The target is an ABM domain-containing protein.

Target sequence: MTVVKINAITVPAGQGPELEARFAARFAQGCMGDVDGFLGYELLRPVAGDTRYFVYTRWESDAAFQAWRTDGREAAHCDSSSPQVGTGADLLEFEAIDLAASPAAAAEG

Starting nanobody, numbered sequentially along the chain: QVQLQESGGGLVQAGGSLRLSCAASGSVSSILVMTWYRQAPGKQREWVATMLLKDKGLYASSVEGRFTLSRDNAKNTVYLQMNSLKPEDTAVYYCNLYQKGVDYWGQGTQVTVSS

A model of the two together, with the target as the first chain:
């Protein structure tokens, strides 16, 4: 079952553009291209309702994400130790429900 | 292992121009994605501009329209052309290269804009 993992980042006022530039630089290096089970990500800029930036990531399964978090993150080096933008992060985790088919939900048992 | 060397700083009158260079050496990838930061005395380091793929530049609002990035891949060098300089642009300018999960930093070059 496809899962969504969102890293919700609190960013002080005025620091949003720097965060966006840092993510653009990381994307340009292509470090996530070889990660097994990774389906892509987007950086979402807050507009209304929430003030945090969301790193919206999609994965083929929770197991793929956990493998990356445990072993692959350091190998890919996508989470750099460069100057920090933001003051905290929360991980939000979701299962993506396939509304067209709906049989996939039983496979997670 | 990567080394970065900034150059081109100096003293200039307000309204003037300077061109900074950041030369990379060592195990540098064929694609240079470099960022300029600056730090004035008593202030936190400030993002200035980032050179991306296809010669696309991103700029802080305080410098957009006045600063321009360019690159010479044969020399592994990125340039920051700084025009219409203001006293508030006075700072030590640092370049940063992100490569394979590691940030590399230069030593900095001083830019002083006199009124």
């Amino acid at each position: 079952m496809t899962v969504v993992k969102i890293n919700a980042i609190t960013v002080p006022a005025g620091q949003g553009p720097e965060l966006e530039a840092r993510f653009a630089a990381r994307f340009a290096q292509g470090c996530m291209g070889d990660v097994d089970g990774f389906l892509g990500y987007e950086l979402l800029r807050p507009v209304a309702g929430d003030t945090r930036y969301f790193v919206y990531t999609r994965w083929e399964s929770d197991a793929a994400f956990q493998a990356w978090r445990t072993d692959g993150r350091e190998a890919a080096h996508c989470d750099s130790s460069s100057p920090q933008v933001g003051t905290g992060a929360d991980l939000l985790e979701f299962e993506a429900i396939d509304l067209a088919a709906s049989p996939a939900a039983a496979a997670e048992g | 292992q990567v080394q970065l060397q900034e150059s081109g700083g100096g003293l200039v009158q307000a309204g003037g121009s300077l061109r900074l260079s950041c030369a990379a050496s060592g195990s540098v990838s064929s694609i240079l994605v470099m960022t300029w930061y600056r730090q004035a005395p008593g202030k936190q380091r400030e993002w200035v501009a980032t050179m991306l793929l296809k010669d696309k530049g991103l700029y802080a609002s305080s410098v957009e329209g006045r600063f321009t990035l360019s690159r010479d891949n044969a020399k592994n060098t990125v340039y920051l052309q700084m025009n219409s300089l203001k006293p508030e642009d006075t700072a030590v300018y640092y370049c940063n290269l992100y490569q394979k999960g590691v940030d590399y930093w230069g030593q900095g070059t001083q830019v002083t804009v006199s009124s």

All structures and binding effects described here are computed, and none has been measured.

## Round 1: L58W, D103E

In the binder, L58 in CDR2 rests on target A21, and D103 in CDR3 hydrogen-bonds to target S80 and S82. With L58W and D103E, the binder is predicted to bind more readily, and this becomes the working design.

W58 spans E20, A21 and A24 on the target helix. E103 only grazes target S81, and binder Y98 loses target R26. Broader coverage of the helix may outweigh the lost hydrogen bonds, though neither substitution is tested alone.

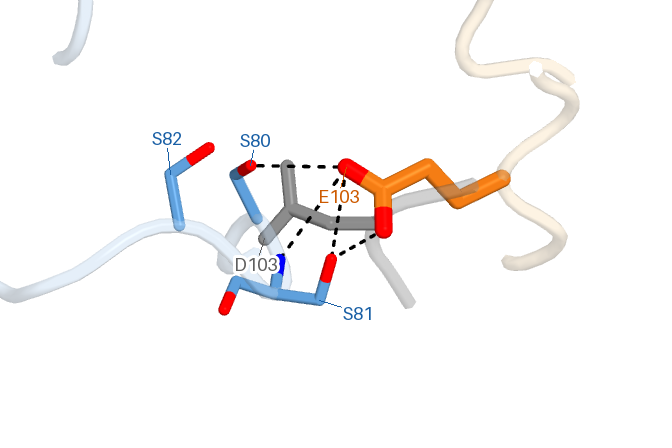
D103E beside target S80, S81 and S82, with the old side chain gray, the new one orange and target residues blue. Dashes in these pictures mark polar contacts in a single prediction; the discussion ignores those that don't recur across predictions.

## Round 2: L52V, W58L

L52V shortens a side chain touching target A24 and A25, while W58L removes the ring over target E20, A21 and A24. The variant is predicted to bind far less strongly than the working design. It cannot be placed reliably on the target, so contacts offer no explanation.

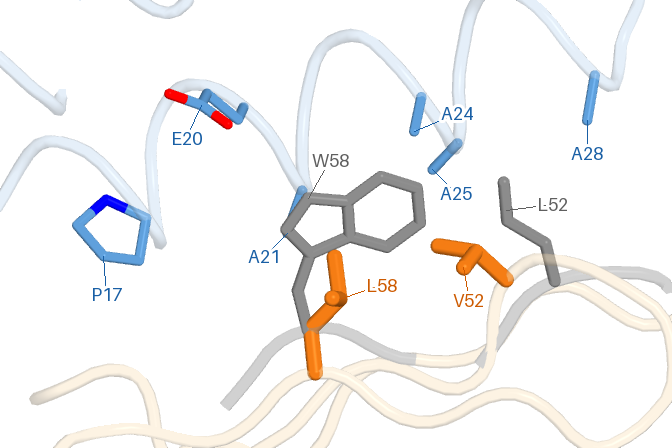
W58L and L52V near target E20, A21, A24 and A25.

## Round 3: L52V, L53P

Binder L52 lies against target A24 and A25, while L53 has no consistent partner. After L52V and L53P, the binder shows a predicted gain in affinity, and both are carried forward.

V52 keeps target A24 and P53 meets target A28. Proline restricts the backbone, which may settle CDR2 against these small alanines.

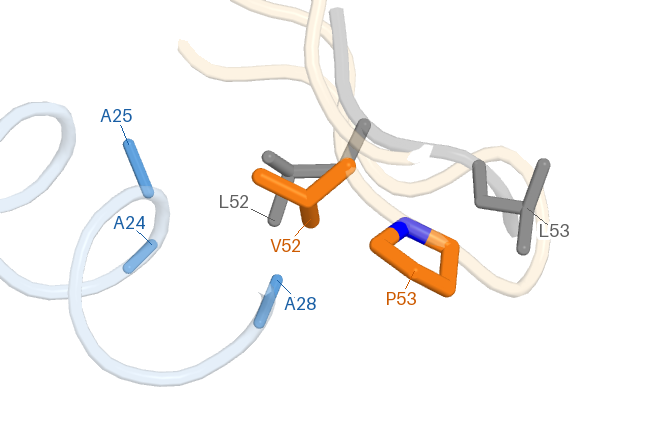
L52V and L53P with target A24, A25 and A28.

## Round 4: L32Y, G57A, Y98Q

Binder L32 brushes target A28 and Q29, G57 has no stable contact, and Y98 leans on target Q29, C78 and D79. The L32Y, G57A, Y98Q variant is a stronger predicted binder and becomes the working design.

Y32 and A57 make no lasting contact, and Q98 only skims target A25, Q29 and C78 to S80. Target Q29 loses binder V33 but gains a hydrogen bond from the binder's G101 backbone. That bond may help, but no single substitution can be credited.

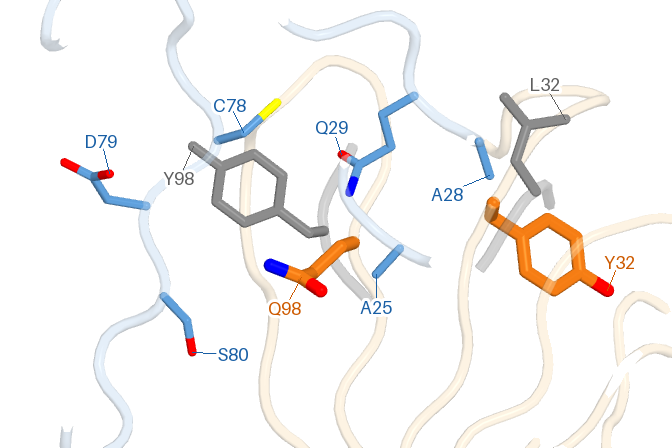
Y98Q and L32Y near target A28, Q29, C78 and D79.

## Round 5: W58M, E103D

Binder W58 covers target E20, A21 and A24 and now hydrogen-bonds to E20, while E103 hydrogen-bonds to target S80 and S81. With W58M and E103D, the binder is expected to bind much less readily.

D103 still bonds to both serines, but M58 loses target A24 and the E20 hydrogen bond. Binder Y37 also stops resting against target S82. Methionine lacks tryptophan's flat face and ring NH, a plausible part of the cost.

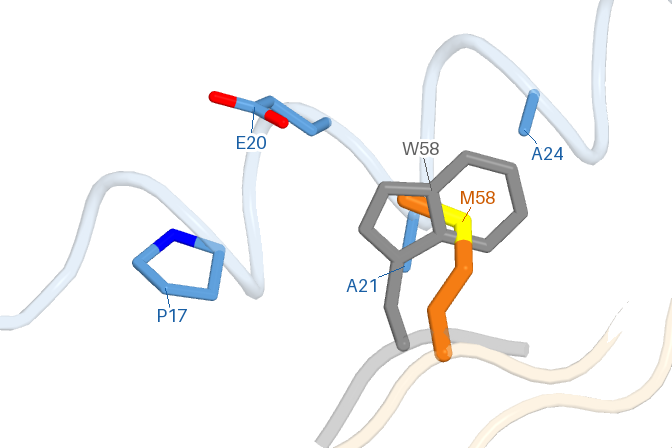
W58M with target P17, E20, A21 and A24.

## Round 6: V33L, V102I

V33L enlarges the residue on target A25, and V102I enlarges one that grazes target Q29 and H77. The variant is modelled to bind far less strongly than the working design.

L33 keeps target A25, and I102 has no regular partner. The hydrogen bonds from binder W58 to target E20 and binder G101 to target Q29 disappear, suggesting that the added bulk shifts the binder.

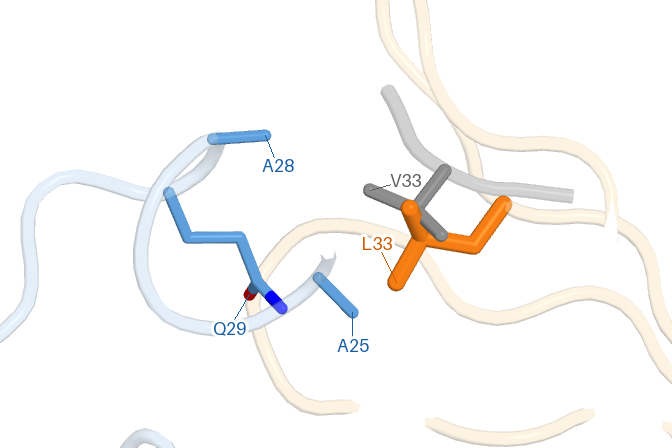
V33L beside target A25, A28 and Q29.

## Round 7: I31L, T50S, K100Y

Binder T50 sits on target A21, while I31 lightly touches target A28 and K100 brushes target Q29 and H77. After I31L, T50S and K100Y, predicted affinity falls below that of the working design.

L31 and Y100 both engage target Q29, and Y100 also reaches target C78. However, S50 scarcely meets target A21, binder W47 loses that alanine, and binder Y37 loses target S82. The new contacts seem not to repay these losses.

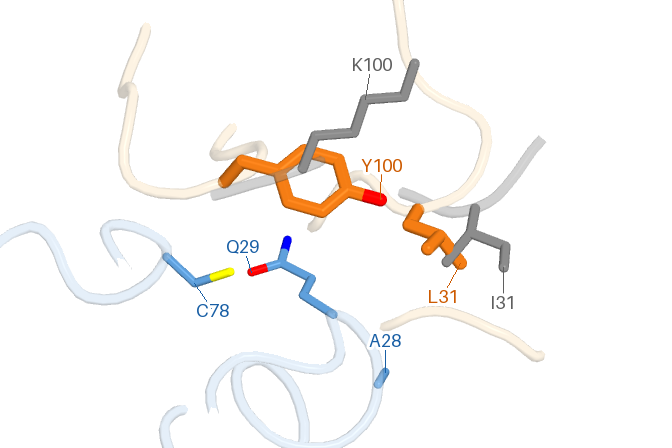
K100Y and I31L with target A28, Q29 and C78.

## Round 8: V52I, Q98A

Binder V52 contacts target A24, and Q98 skims target A25, Q29 and C78 to S80. The V52I, Q98A variant is about the same in predicted binding, so the working design stays unchanged.

I52 keeps target A24, and A98 just reaches target Q29. The glutamine's light contacts probably contribute little.

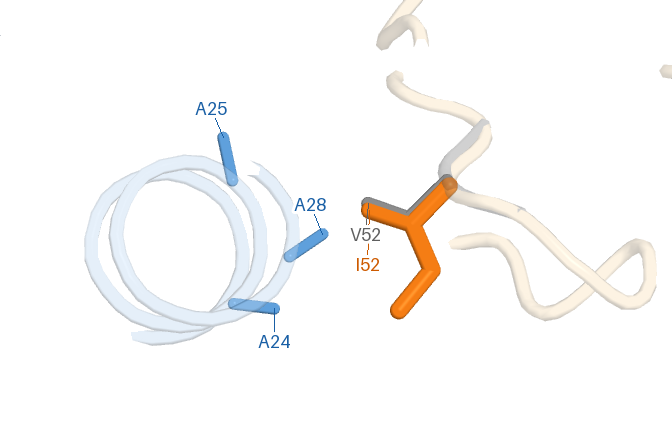
V52I near target A24, A25 and A28.

## Round 9: T50V, Y59L

Binder T50 rests on target A21, and Y59 grazes target P17. With T50V and Y59L, the binder is predicted to bind far less readily.

Both new residues keep those contacts, yet the hydrogen bonds from binder G101 to target Q29 and binder E103 to target S80 are lost. The local contacts do not explain this, so the effect may be indirect.

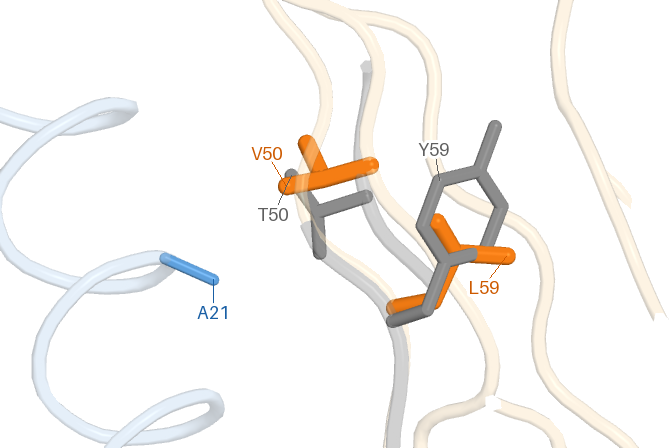
T50V and Y59L with target A21.

## Round 10: M34I, V52L, W58L

M34I changes a residue without stable target contact, V52L one on target A24, and W58L the ring over target E20, A21 and A24. The variant is computed to bind less strongly than the working design.

L52 adds target A25, but L58 holds only target A21, which binder T50 loses. Leucine probably cannot replace the ring's reach or its hydrogen bond.

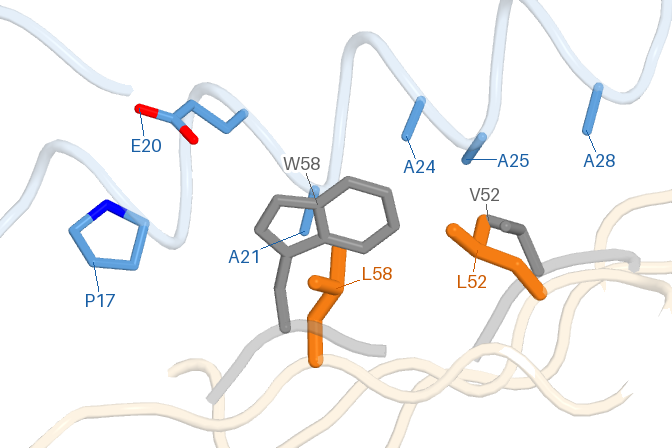
W58L and V52L beside target E20, A21, A24 and A25.

## Round 11: W58N, Y59I

Binder W58 spans target E20, A21 and A24, and Y59 brushes target P17. After W58N and Y59I, the binder shows a large predicted loss in affinity. No dependable bound structure emerges, although a small, polar asparagine would seem a poor cover for alanine methyl groups.

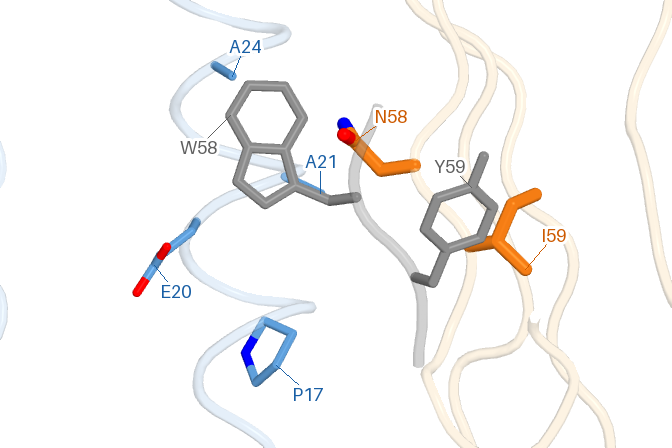
W58N and Y59I near target P17, E20, A21 and A24.

## Round 12: W58L, Q98Y, E103D

Binder W58 covers the target helix, Q98 skims the region around target Q29, and E103 bonds to target S80 and S81. The W58L, Q98Y, E103D variant, which restores three starting residues, is a much weaker predicted binder than the working design. Its position on the target is uncertain, so the loss cannot be traced to particular contacts.

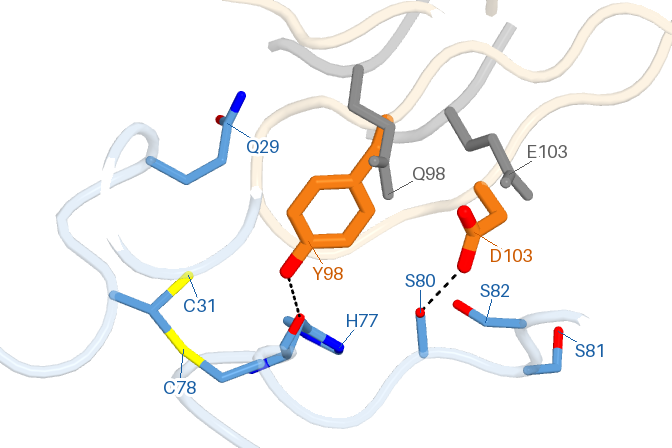
Q98Y and E103D with target Q29, C78, S80 and S81.

## Round 13: V52L, W58L

Binder V52 and W58 share target A24, and W58 also engages target E20 and A21. With V52L and W58L, the binder is expected to bind far less readily.

L52 retains target A24, L58 reaches only target A21, and binder T50 again loses that residue. As in round 10, a larger side chain at 52 apparently does not make up for the missing ring.

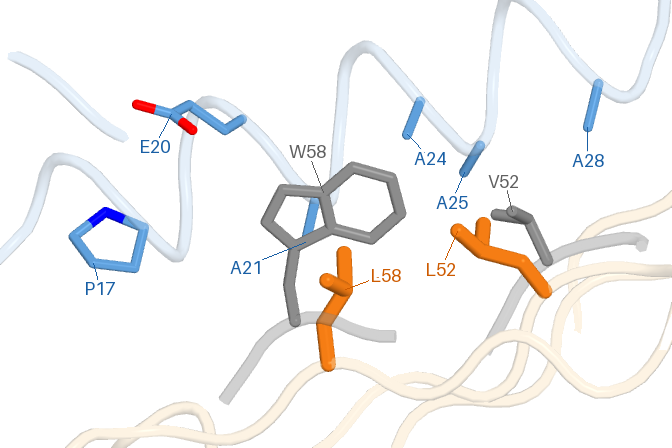
W58L and V52L near target E20, A21 and A24.

## Round 14: W58I, Q99T

W58I replaces the ring on target E20, A21 and A24, and Q99T changes a residue in faint contact with target Q29. The variant is predicted to bind much less strongly than the working design.

T99 keeps that faint contact. I58 touches target P17 and A21 but leaves E20 and A24, suggesting that hydrophobicity alone is insufficient here.

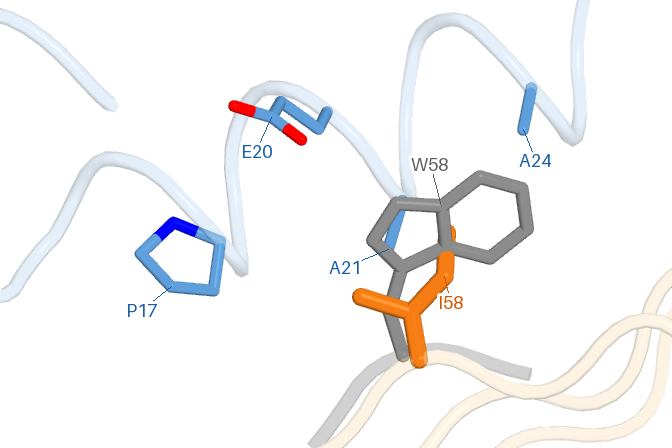
W58I beside target P17, E20, A21 and A24.

## Round 15: T50R, Y59M, Q98H

Binder T50 sits on target A21, Y59 grazes target P17, and Q98 skims target A25, Q29 and C78 to S80. After T50R, Y59M and Q98H, predicted affinity drops sharply. The variant has no reliable placement, and crowding of target A21 by the long, charged arginine is only one possible cause.

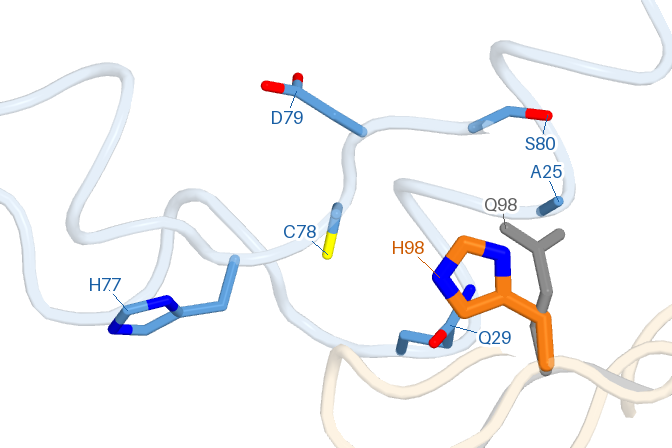
Q98H near target Q29, C78, D79 and S80, with the variant laid onto the working design's pose.

## Round 16: P53F, G101D

Binder P53 lies against target A28, and the G101 backbone hydrogen-bonds to target Q29. The P53F, G101D variant is a weaker predicted binder than the working design.

F53 keeps target A28, but D101 makes no lasting contact. Glycine may allow a backbone shape that aspartate adopts less easily.

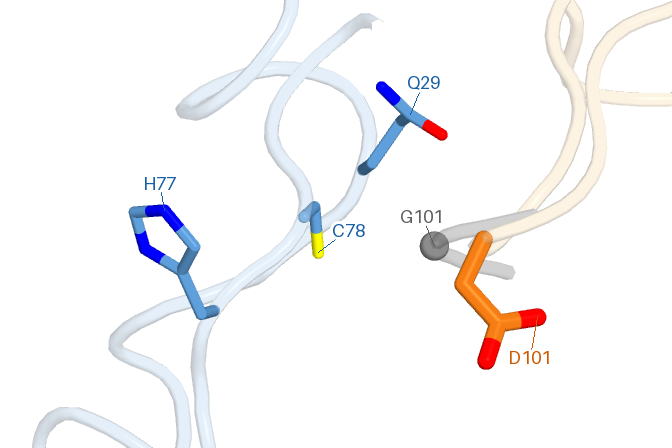
G101D with target Q29, H77 and C78.

## Round 17: V33Q, T50W

Binder V33 and T50 meet target A25 and A21, respectively. With V33Q and T50W, the binder is modelled to bind far less readily. No trustworthy complex is available to show why, but both side chains may be too large to fit against the helix.

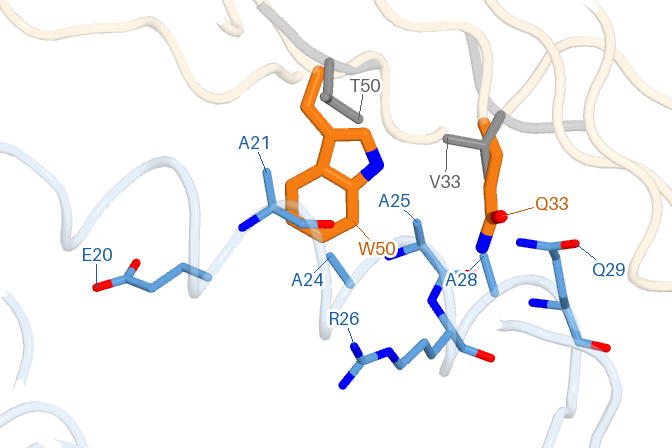
V33Q and T50W near target A21 and A25, with the variant laid onto the working design's pose.

## Round 18: Y32L, W58L

Y32L changes a residue with no consistent partner, and W58L removes the ring on target E20, A21 and A24. The variant is predicted to bind far less strongly than the working design.

L32 also lacks a partner. L58 touches target E20 and A21 but loses A24 and the hydrogen bond, making position 58 the likelier cause.

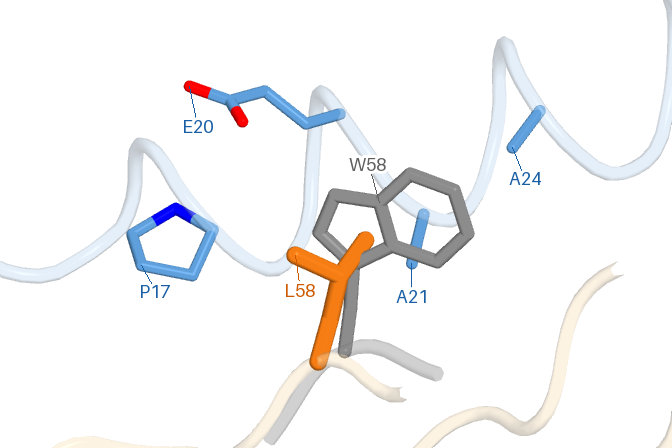
W58L with target P17, E20, A21 and A24.

## What the predictions favor

The best design is that of round 4, predicted to bind far better than the start. It carries L32Y, L52V, L53P, G57A, L58W, Y98Q and D103E.

Final sequence: QVQLQESGGGLVQAGGSLRLSCAASGSVSSIYVMTWYRQAPGKQREWVATMVPKDKAWYASSVEGRFTLSRDNAKNTVYLQMNSLKPEDTAVYYCNLQQKGVEYWGQGTQVTVSS

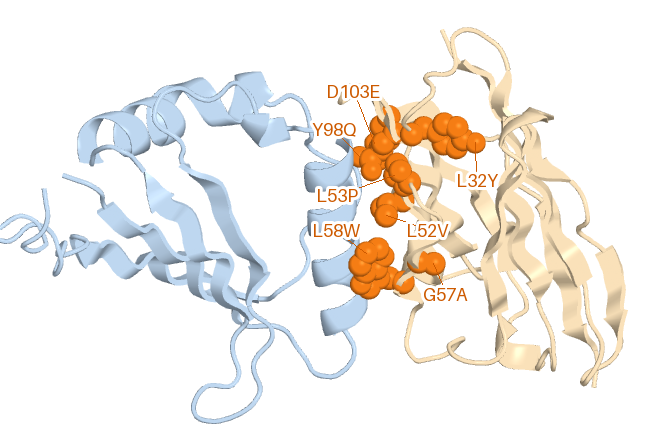
The final complex, with the target pale blue, the binder pale orange and side chains that differ from the start as orange spheres.

The predictions favor a close fit along the target's alanine-rich helix. The clearest preference is tryptophan at binder position 58, covering target A21 and A24 and hydrogen-bonding to E20. Every variant that replaces it loses predicted affinity, although each also carries other substitutions. Compact binder residues T50, V52, V33 and P53 meet target A21, A24, A25 and A28, respectively, and isoleucine appears acceptable at 52. Framework W47 covers target P17, E18 and A21.

The target's serine loop, S80 to S82, suits hydrogen-bonding partners, supplied by binder Y37, E103 and W105. Binder G101 adds a backbone bond to target Q29, while position 98 seems not to need a large side chain.

With the caution that substitutions come in groups, the predictions argue against shrinking binder W58, enlarging V33, or replacing T50, Y59 or G101.